Engineer: The target is a phosphopantetheine-binding protein from Alteromonadaceae: MNNEQTLKTVITRLILEIAPEADIESLDPNEDFREELDLDSIDFMNLLEAVNLETGVTISESDYDQVNTLQSMIEYIESKK

The starting binder is an antibody Fv: VH: QVQLQESGPGLVKPSETLSLTCTVSGFSVGLYVHHWVRQAPGKGLEWLGVINVLEDTNYNTPFTSRLTISVDTSKNQFSLKLSSVTAADTAVYYCARQEAMAIDHWGQGTLVTVSS VL: EIVLTQSPDFQSVTPKEKVTITCRASQSVGTSLHWYQQKPDQSPKLLIKHATTLLSGIPSRFSGSGSGTDFTLTINSLEAEDAATYYCQQLYQLPATFGQGTKLEIK

This is the structural model for those sequences.
């Protein structure tokens, strides 16, 4: 399994742990997942903290607009490795 | 069902390398963060180190020169090597899985005794 | 590193009484504080994650509270099977650390 597939699986799991009601199966990886899954700002902050603990990558506040989709978050994490 | 199982020699001679393997089942080893924790007889839990989903490692300060944690996704295993052991390294060794922000599953533990 | 100090180290308790165990962190860990139960000759078992979230299958007599530096594990109406050692653990930052443990015995 390559890092992209691993990160997709990990991030979707983390979203479901934070928001168990989220319809992750219908999510387009290129659409804004906060809007599509109705995640509030607290949910988003918790997700970024969990991503940091799972991957070691910290997503800076100045970069939050670069991680609004599943695909862009994966690319961001890979760019910081 | 999620399971972790430690394996390796129960007796290791001083100055040699302690080597343990954790075999996991019910999930893919590479998709979760994994920890090693030990407990000396009659003592508390001591965190040794972690390997994350990108295979980056972080070791507790006293062990940074002696500890190696690695993962083998083809065997669904992760491992611990601790070099230059002494009697102070005698302990029960646990492998454990992290899910999100908590260590949620532990192996049964394996006693390793460091003795001549 | 973040030091976690539990209180008390040891407590002998009558069944059905309320038990309170505290964990103090040397600096804030937010809500990234978890509680484990370890019975004799067994591996640790996660009871409460994120300070307050009770794991599935854990009796409702267990509860957790706190944030920042001061955390509490509470057992309402202690039962005999609750005799164990309890640990708090932070995963807010690495290295992860455990409290020294609190041993509960039944009178």
């Amino acid at each position: 399994m390559n890092n992209e597939q691993t990160l997709k699986t990990v991030i979707t799991r983390l979203i479901l742990e934070i928001a168990p009601e989220a319809d992750i199966e219908s999510l387009d990886p290129n659409e804004d997942f906060r809007e599509e899954l109705d995640l509030d700002s607290i949910d988003f902050m918790n997700l970024l903290e969990a991503v940091n603990l799972e991957t070691g990558v910290t997503i800076s506040e100045s970069d939050y607009d670069q991680v609004n989709t599943l695909q862009s978050m994966i690319e961001y994490i890979e760019s910081k490795k | 069902q999620v399971q972790l199982q430690e394996s390796g020699p129960g007796l290791v001679k001083p100055s040699e390398t302690l080597s343990l393997t954790c075999t996991v089942s019910g999930f893919s080893v590479g998709l979760y963060v994994h920890h090693w924790v030990r407990q000396a007889p009659g003592k508390g839990l001591e965190w040794l180190g972690v390997i994350n989903v990108l295979e980056d490692t972080n070791y507790n300060t006293p062990f940074t020169s002696r500890l190696t944690i690695s993962v083998d996704t083809s065997k669904n295993q992760f491992s611990l090597k601790l070099s230059s052991v002494t009697a102070a390294d005698t302990a029960v060794y646990y492998c454990a899985r992290q899910e999100a922000m908590a260590i949620d599953h532990w192996g049964q533990g394996t006693l390793v005794t460091v003795s001549s | 590193e973040i030091v976690l100090t539990q209180s008390p180290d040891f407590q002998s308790v009558t069944p059905k009484e309320k038990v309170t165990i505290t964990c103090r962190a040397s600096q804030s860990v937010g809500t990234s504080l978890h509680w484990y139960q370890q019975k004799p000759d067994q591996s640790p078992k996660l009871l409460i994650k994120h300070a307050t979230t009770l794991l599935s299958g854990i009796p409702s007599r267990f509860s957790g509270s706190g944030s920042g530096t001061d955390f509490t594990l509470t057992i309402n109406s202690l039962e005999a099977e609750d005799a164990a050692t309890y640990y708090c653990q932070q995963l807010y930052q690495l290295p992860a650390t455990f409290g020294q443990g609190t041993k509960l015995e039944i009178k």

What does the site look like?

Analyst: It is mostly helical. Numbering runs sequentially along each chain; HC and LC mark the antibody's heavy and light chains. HC CDR1 meets target Thr6, Thr9 and Arg13, HC CDR2 covers target Leu7, Val10, Glu54 and Thr55, and HC CDR3 lies by target Glu17, Leu53 and Glu54. All structures and binding effects here are model predictions, not experimental findings.

Engineer: Do HC L54Q and HC E99M give the target a stronger partner than the starting design?

Analyst: No, a weaker one is predicted. HC Leu54 rests against target Leu7, Thr55 and Lys81; glutamine loses Leu7 and hydrogen-bonds to target Asn3. HC Met99 removes a negative charge beside target Glu17. Lost hydrophobic contact may be the cost, but the mutations are not separated.

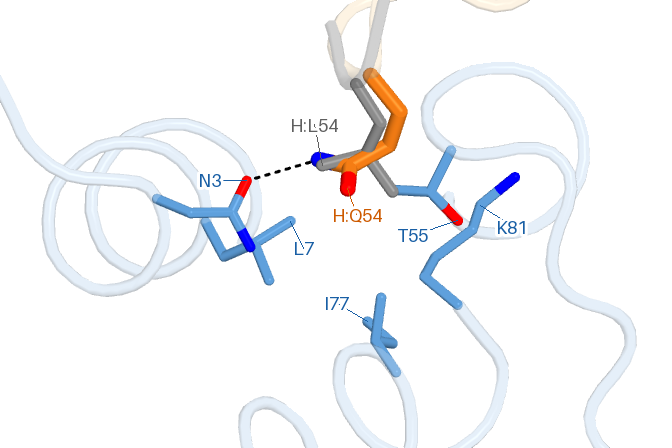
HC L54Q, old side chain gray and new orange, with target Asn3, Leu7, Thr55 and Lys81 in blue. These views use one predicted model apiece and draw its polar contacts as dashes; a bond that most other predictions lack is treated as absent in the text.

Engineer: Consider HC L31K with LC L91I. Does the pair raise, lower or preserve binding?

Analyst: It sharply lowers predicted binding. HC Lys31 keeps leucine's contacts and adds a hydrogen bond to target Thr6, while LC residue 91 only grazes target Leu53 either way. HC Met101 loses target Ala50. A charge may be unwelcome at HC position 31, though the contacts don't explain so large a drop.

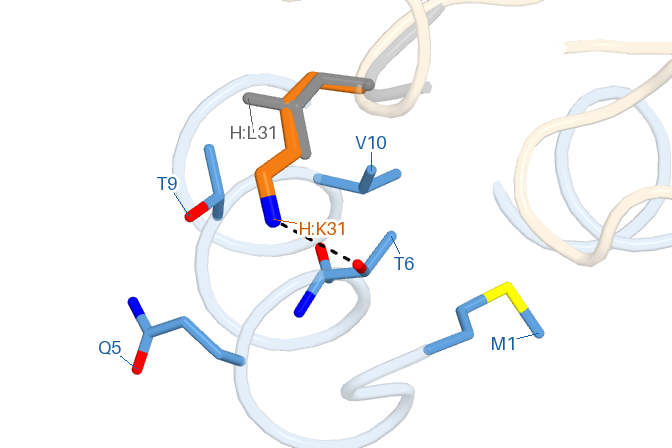
HC L31K beside target Thr6, Thr9 and Val10.

Engineer: What consequence does HC L54D have for binding?

Analyst: Modelled binding becomes much weaker. The variant has no reliable placement, so its contacts are unknown. A short, charged aspartate is probably a poor substitute for leucine against target Leu7, even with target Lys81 nearby.

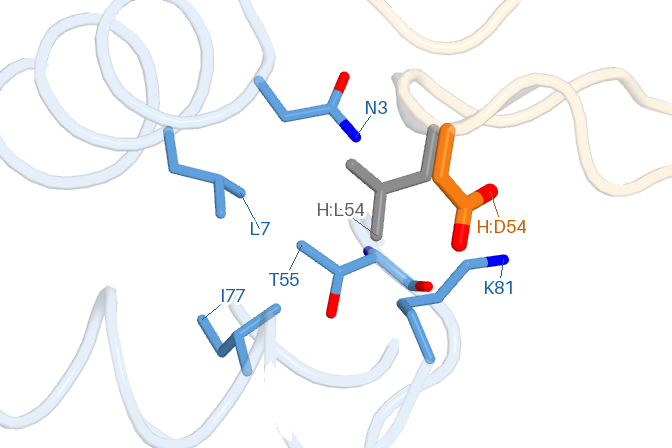
HC L54D, superimposed on the earlier pose, near target Leu7, Thr55 and Lys81.

Engineer: Suppose someone swaps in HC Q98K. Is that an upgrade?

Analyst: Yes, a large predicted upgrade, and this becomes the best design so far. The CDR3 glutamine only brushes target Leu53 and Glu54. Lysine lies against Leu53 and forms a salt bridge with Glu54, so its hydrocarbon stem and positive tip both seem suited to this spot.

Other contacts shift too. HC Val53 gains packing with target Glu54, the HC Ala100 backbone hydrogen-bonds to target Glu17, and LC Ser32 hydrogen-bonds to target Glu49. HC Met101 leaves target Glu49, Ala50 and Leu53.

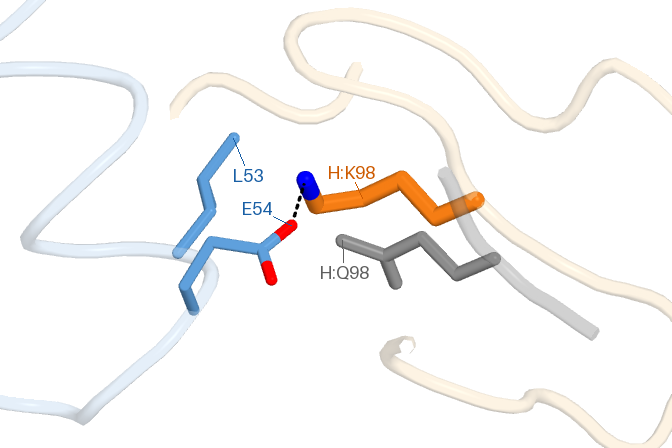
HC Q98K beside target Leu53 and Glu54.

Engineer: With HC Lys98 carried forward, does HC Y32R sacrifice binding strength?

Analyst: Yes, a great deal of predicted strength. The CDR1 tyrosine leans on target Arg13. Arginine keeps that contact and adds a salt bridge to target Glu17, while LC Leu91 gains target Leu53. But it also sets a positive charge beside Arg13, and that repulsion, or the missing aromatic ring, plausibly outweighs the gains.

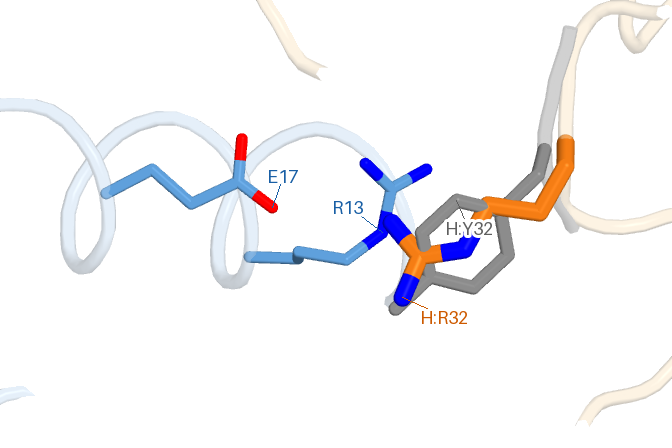
HC Y32R beside target Arg13 and Glu17.

Engineer: Does HC V33H strengthen or weaken the complex?

Analyst: It greatly weakens the modelled complex. Valine in CDR1 sits against target Glu54, whereas histidine yields no dependable pose. Its ring may be too bulky beside a residue that several binder positions engage.

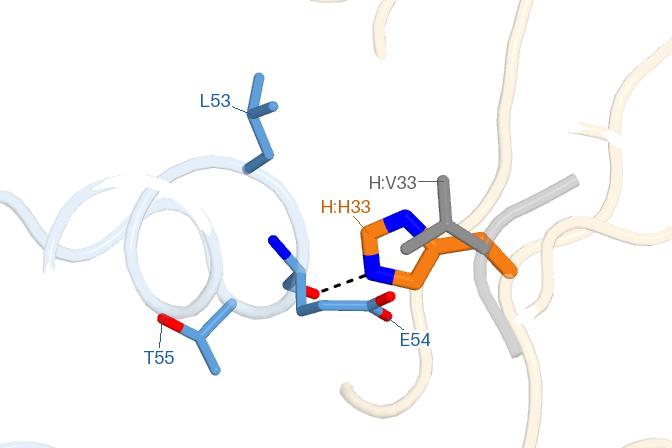
HC V33H near target Leu53, Glu54 and Thr55.

Engineer: Could you check whether HC M101I makes a stronger partner than the best design so far?

Analyst: The prediction is an equivalent one, so methionine stays. In CDR3 it now touches target Asn46, while isoleucine touches target Glu49 and Ala50. One patch of contact appears to be worth about as much as the other.

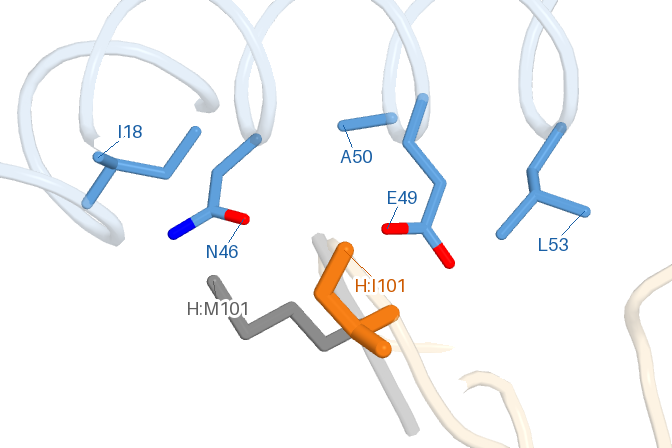
HC M101I near target Asn46, Glu49 and Ala50.

Engineer: Consider HC N52H. Does this step raise, lower or preserve binding?

Analyst: It lowers computed binding. The CDR2 asparagine contacts target Glu54 and Thr55 and hydrogen-bonds to the Thr55 backbone. Histidine keeps the packing but bonds instead to the backbones of target Leu53 and Gly56. Neighbouring contacts rearrange, and LC Ser32 loses its bond to target Glu49. Asparagine probably seats the loop better.

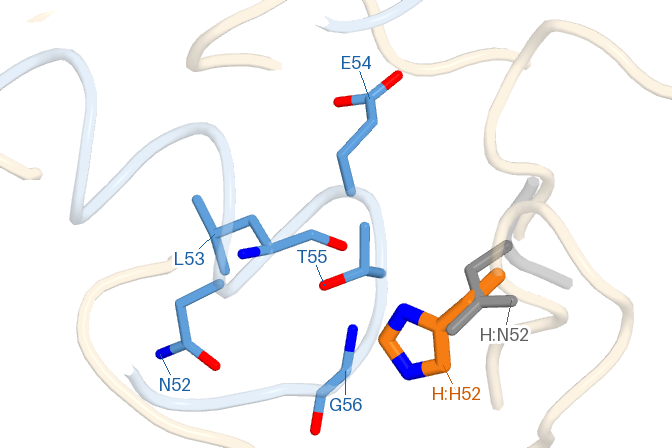
HC N52H beside target Leu53, Glu54, Thr55 and Gly56.

Engineer: What does HC L31D do to binding?

Analyst: Predicted binding becomes far weaker. The backbone hydrogen bond to target Arg13 survives, but leucine's packing against target Thr6 and Thr9 disappears. This mutation comes alone, so it suggests that a nonpolar side chain covering those threonines matters.

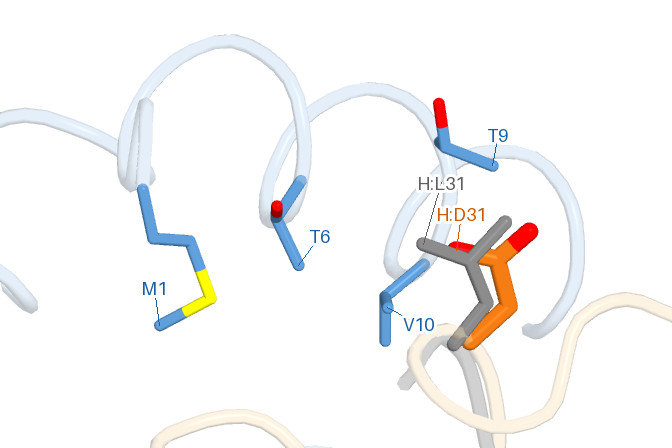
HC L31D near target Thr6, Thr9 and Val10.

Engineer: Would swapping in LC S32R be an upgrade?

Analyst: No, a predicted downgrade. Serine in LC CDR1 hydrogen-bonds to target Glu49; arginine makes a salt bridge there and a hydrogen bond to target Asn46. Those contacts don't explain the loss, though immobilizing and desolvating a long charged side chain can be costly.

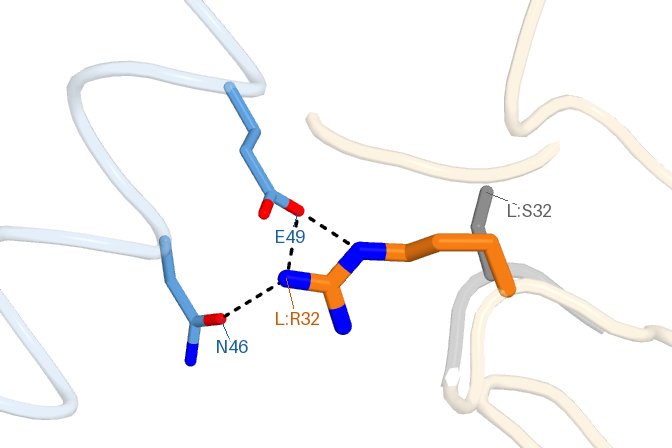
LC S32R beside target Asn46 and Glu49.

Engineer: Do HC V53A and HC D56N sacrifice strength?

Analyst: Yes, computed strength falls steeply. HC Val53 fits against target Val10 and Glu54 and shares a backbone hydrogen bond with Glu54; alanine hardly reaches either. HC Leu31 also loses target Thr6. HC residue 56 skims target Thr55 before and after, so the shortened valine is the likelier cause, although it isn't isolated.

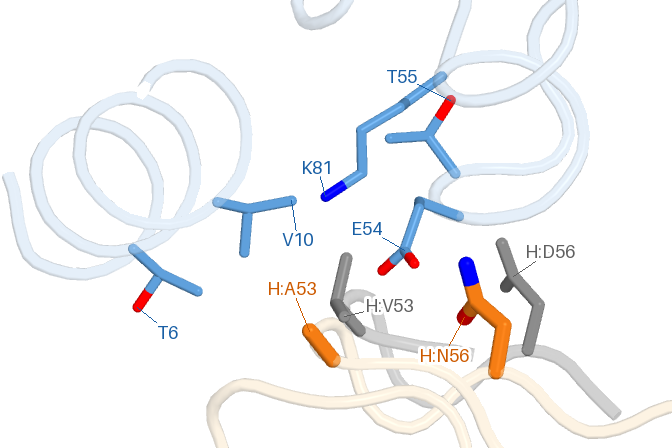
HC V53A and HC D56N near target Thr6, Val10, Glu54 and Thr55.

Engineer: Does LC S32A strengthen or weaken the complex?

Analyst: Neither, in the prediction, and serine is retained. Alanine gives up the hydrogen bond to target Glu49 for a faint contact, which suggests that the bond contributes little.

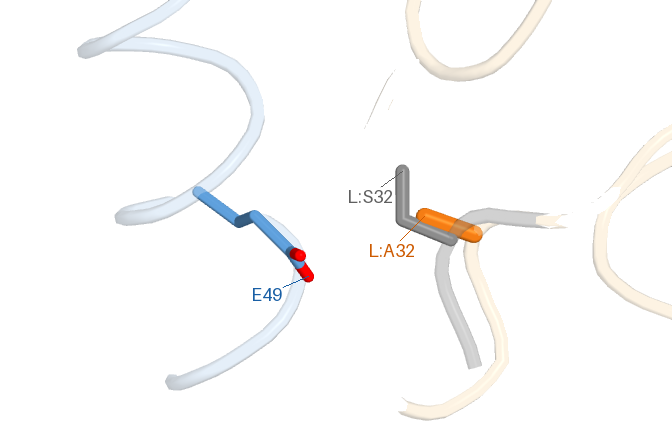
LC S32A beside target Glu49.

Engineer: Do HC E99H and HC M101H give the target a stronger partner?

Analyst: No, a far weaker one is expected. Beforehand, HC Glu99 sits near the like-charged target Glu17, and HC Met101 touches target Asn46. With both histidines in CDR3, no trustworthy arrangement emerges, so neither can be singled out.

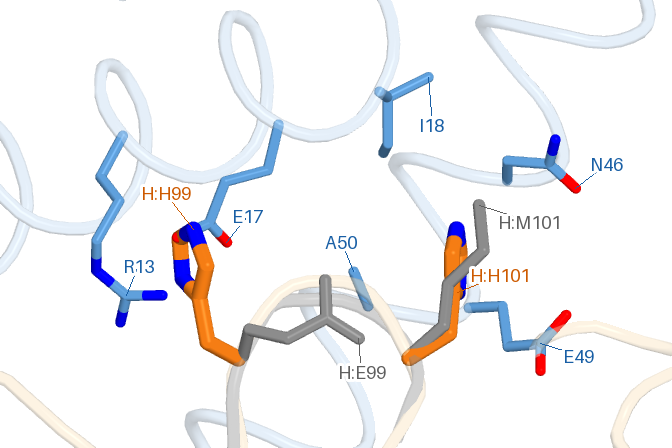
HC E99H and HC M101H, overlaid on the earlier pose, near target Glu17, Asn46 and Glu49.

Engineer: Take HC G30S with HC L31E. Is binding raised, lowered or preserved?

Analyst: Greatly lowered, according to the model. HC residue 30 scarcely meets target Thr6 in either form. HC Glu31 keeps target Thr9 and the backbone bond to target Arg13, but loses Thr6. Elsewhere, HC Val53 gains target Thr55 and LC Ser32 loses target Glu49. The result fits a dislike of charge at HC position 31, though HC Ser30 may contribute.

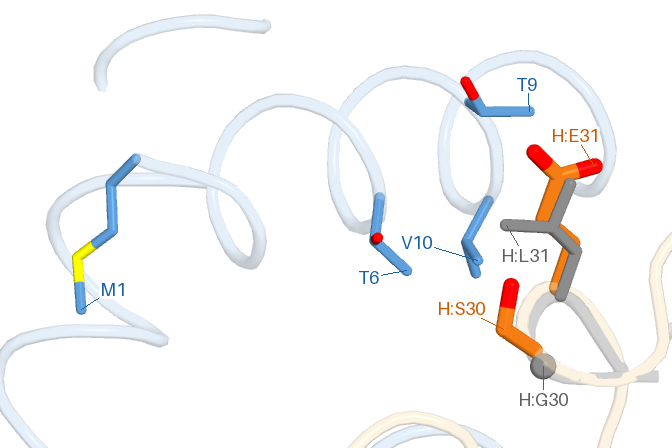
HC G30S and HC L31E near target Thr6, Thr9 and Val10.

Engineer: What consequence do HC Y32R and HC V53A have together?

Analyst: Predicted binding becomes much weaker. The original side chains contact target Arg13, Val10 and Glu54, but the variant cannot be placed with confidence. HC Y32R is already very costly alone, so alanine's share is unclear.

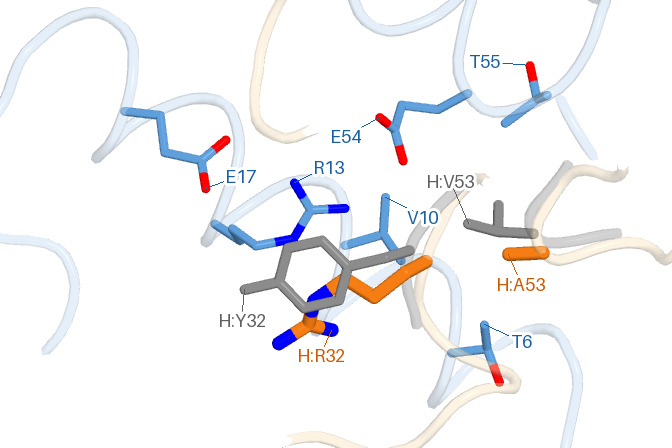
HC Y32R and HC V53A, mapped onto the earlier pose, near target Val10, Arg13, Glu17 and Glu54.

Engineer: Suppose HC D56K and HC E99D go in. Is that an upgrade?

Analyst: Yes, a predicted upgrade, and both are kept. HC Asp56 only grazes target Thr55, and lysine has no lasting target contact. HC Asp99, like glutamate, remains close to target Glu17. The contacts don't explain the gain. A shorter acid might ease repulsion, or a more positive binder might suit this acidic target, but neither mutation can take sole credit.

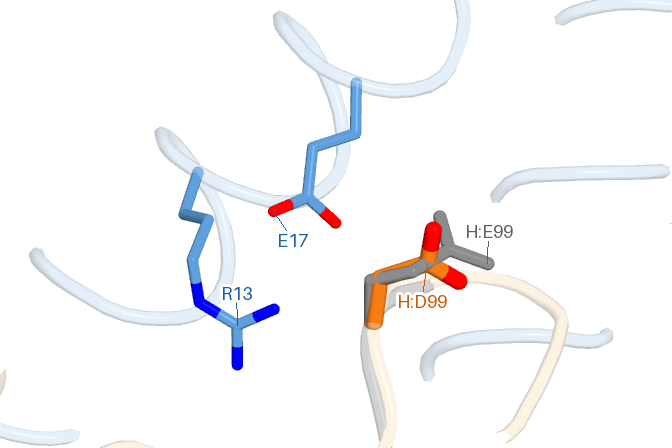
HC E99D beside target Arg13 and Glu17.

Engineer: Which design is best overall?

Analyst: The one carrying HC D56K, HC Q98K and HC E99D. It has a confidently modelled interface and is predicted to bind far better than the start.

Its sequence is: VH: QVQLQESGPGLVKPSETLSLTCTVSGFSVGLYVHHWVRQAPGKGLEWLGVINVLEKTNYNTPFTSRLTISVDTSKNQFSLKLSSVTAADTAVYYCARKDAMAIDHWGQGTLVTVSS VL: EIVLTQSPDFQSVTPKEKVTITCRASQSVGTSLHWYQQKPDQSPKLLIKHATTLLSGIPSRFSGSGSGTDFTLTINSLEAEDAATYYCQQLYQLPATFGQGTKLEIK

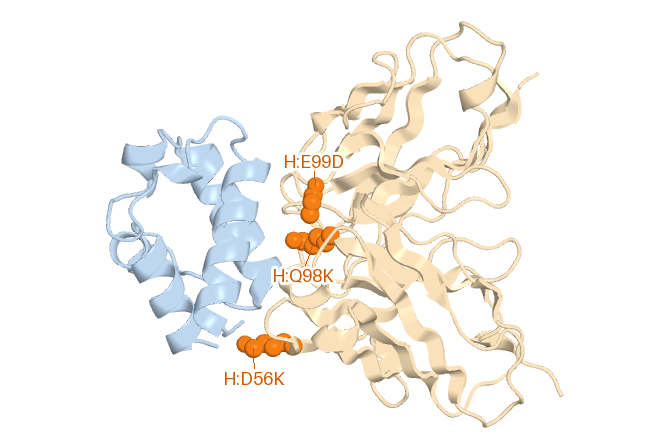
The final complex, target pale blue and binder pale orange, with HC Lys56, HC Lys98 and HC Asp99 as orange spheres.

Engineer: So what does this target want from a binder?

Analyst: Most clearly, the predictions favor lysine at HC position 98, reaching across target Leu53 to Glu54. They also favor nonpolar side chains along the helices: HC Leu31 on target Thr6 and Thr9, HC Leu54 on target Leu7, compact HC Val33 on target Glu54, and probably HC Val53 on target Val10. Aromatic HC Tyr32 suits target Arg13, and small, polar HC Asn52 suits the target Thr55 backbone. HC Lys56 and HC Asp99 are favored as a pair, while HC position 101 tolerates isoleucine and LC position 32 tolerates alanine.

The predictions discourage charge at HC position 31, aspartate at HC position 54, histidine at HC positions 33 and 52, and arginine at position 32 of either chain, even though it adds a salt bridge.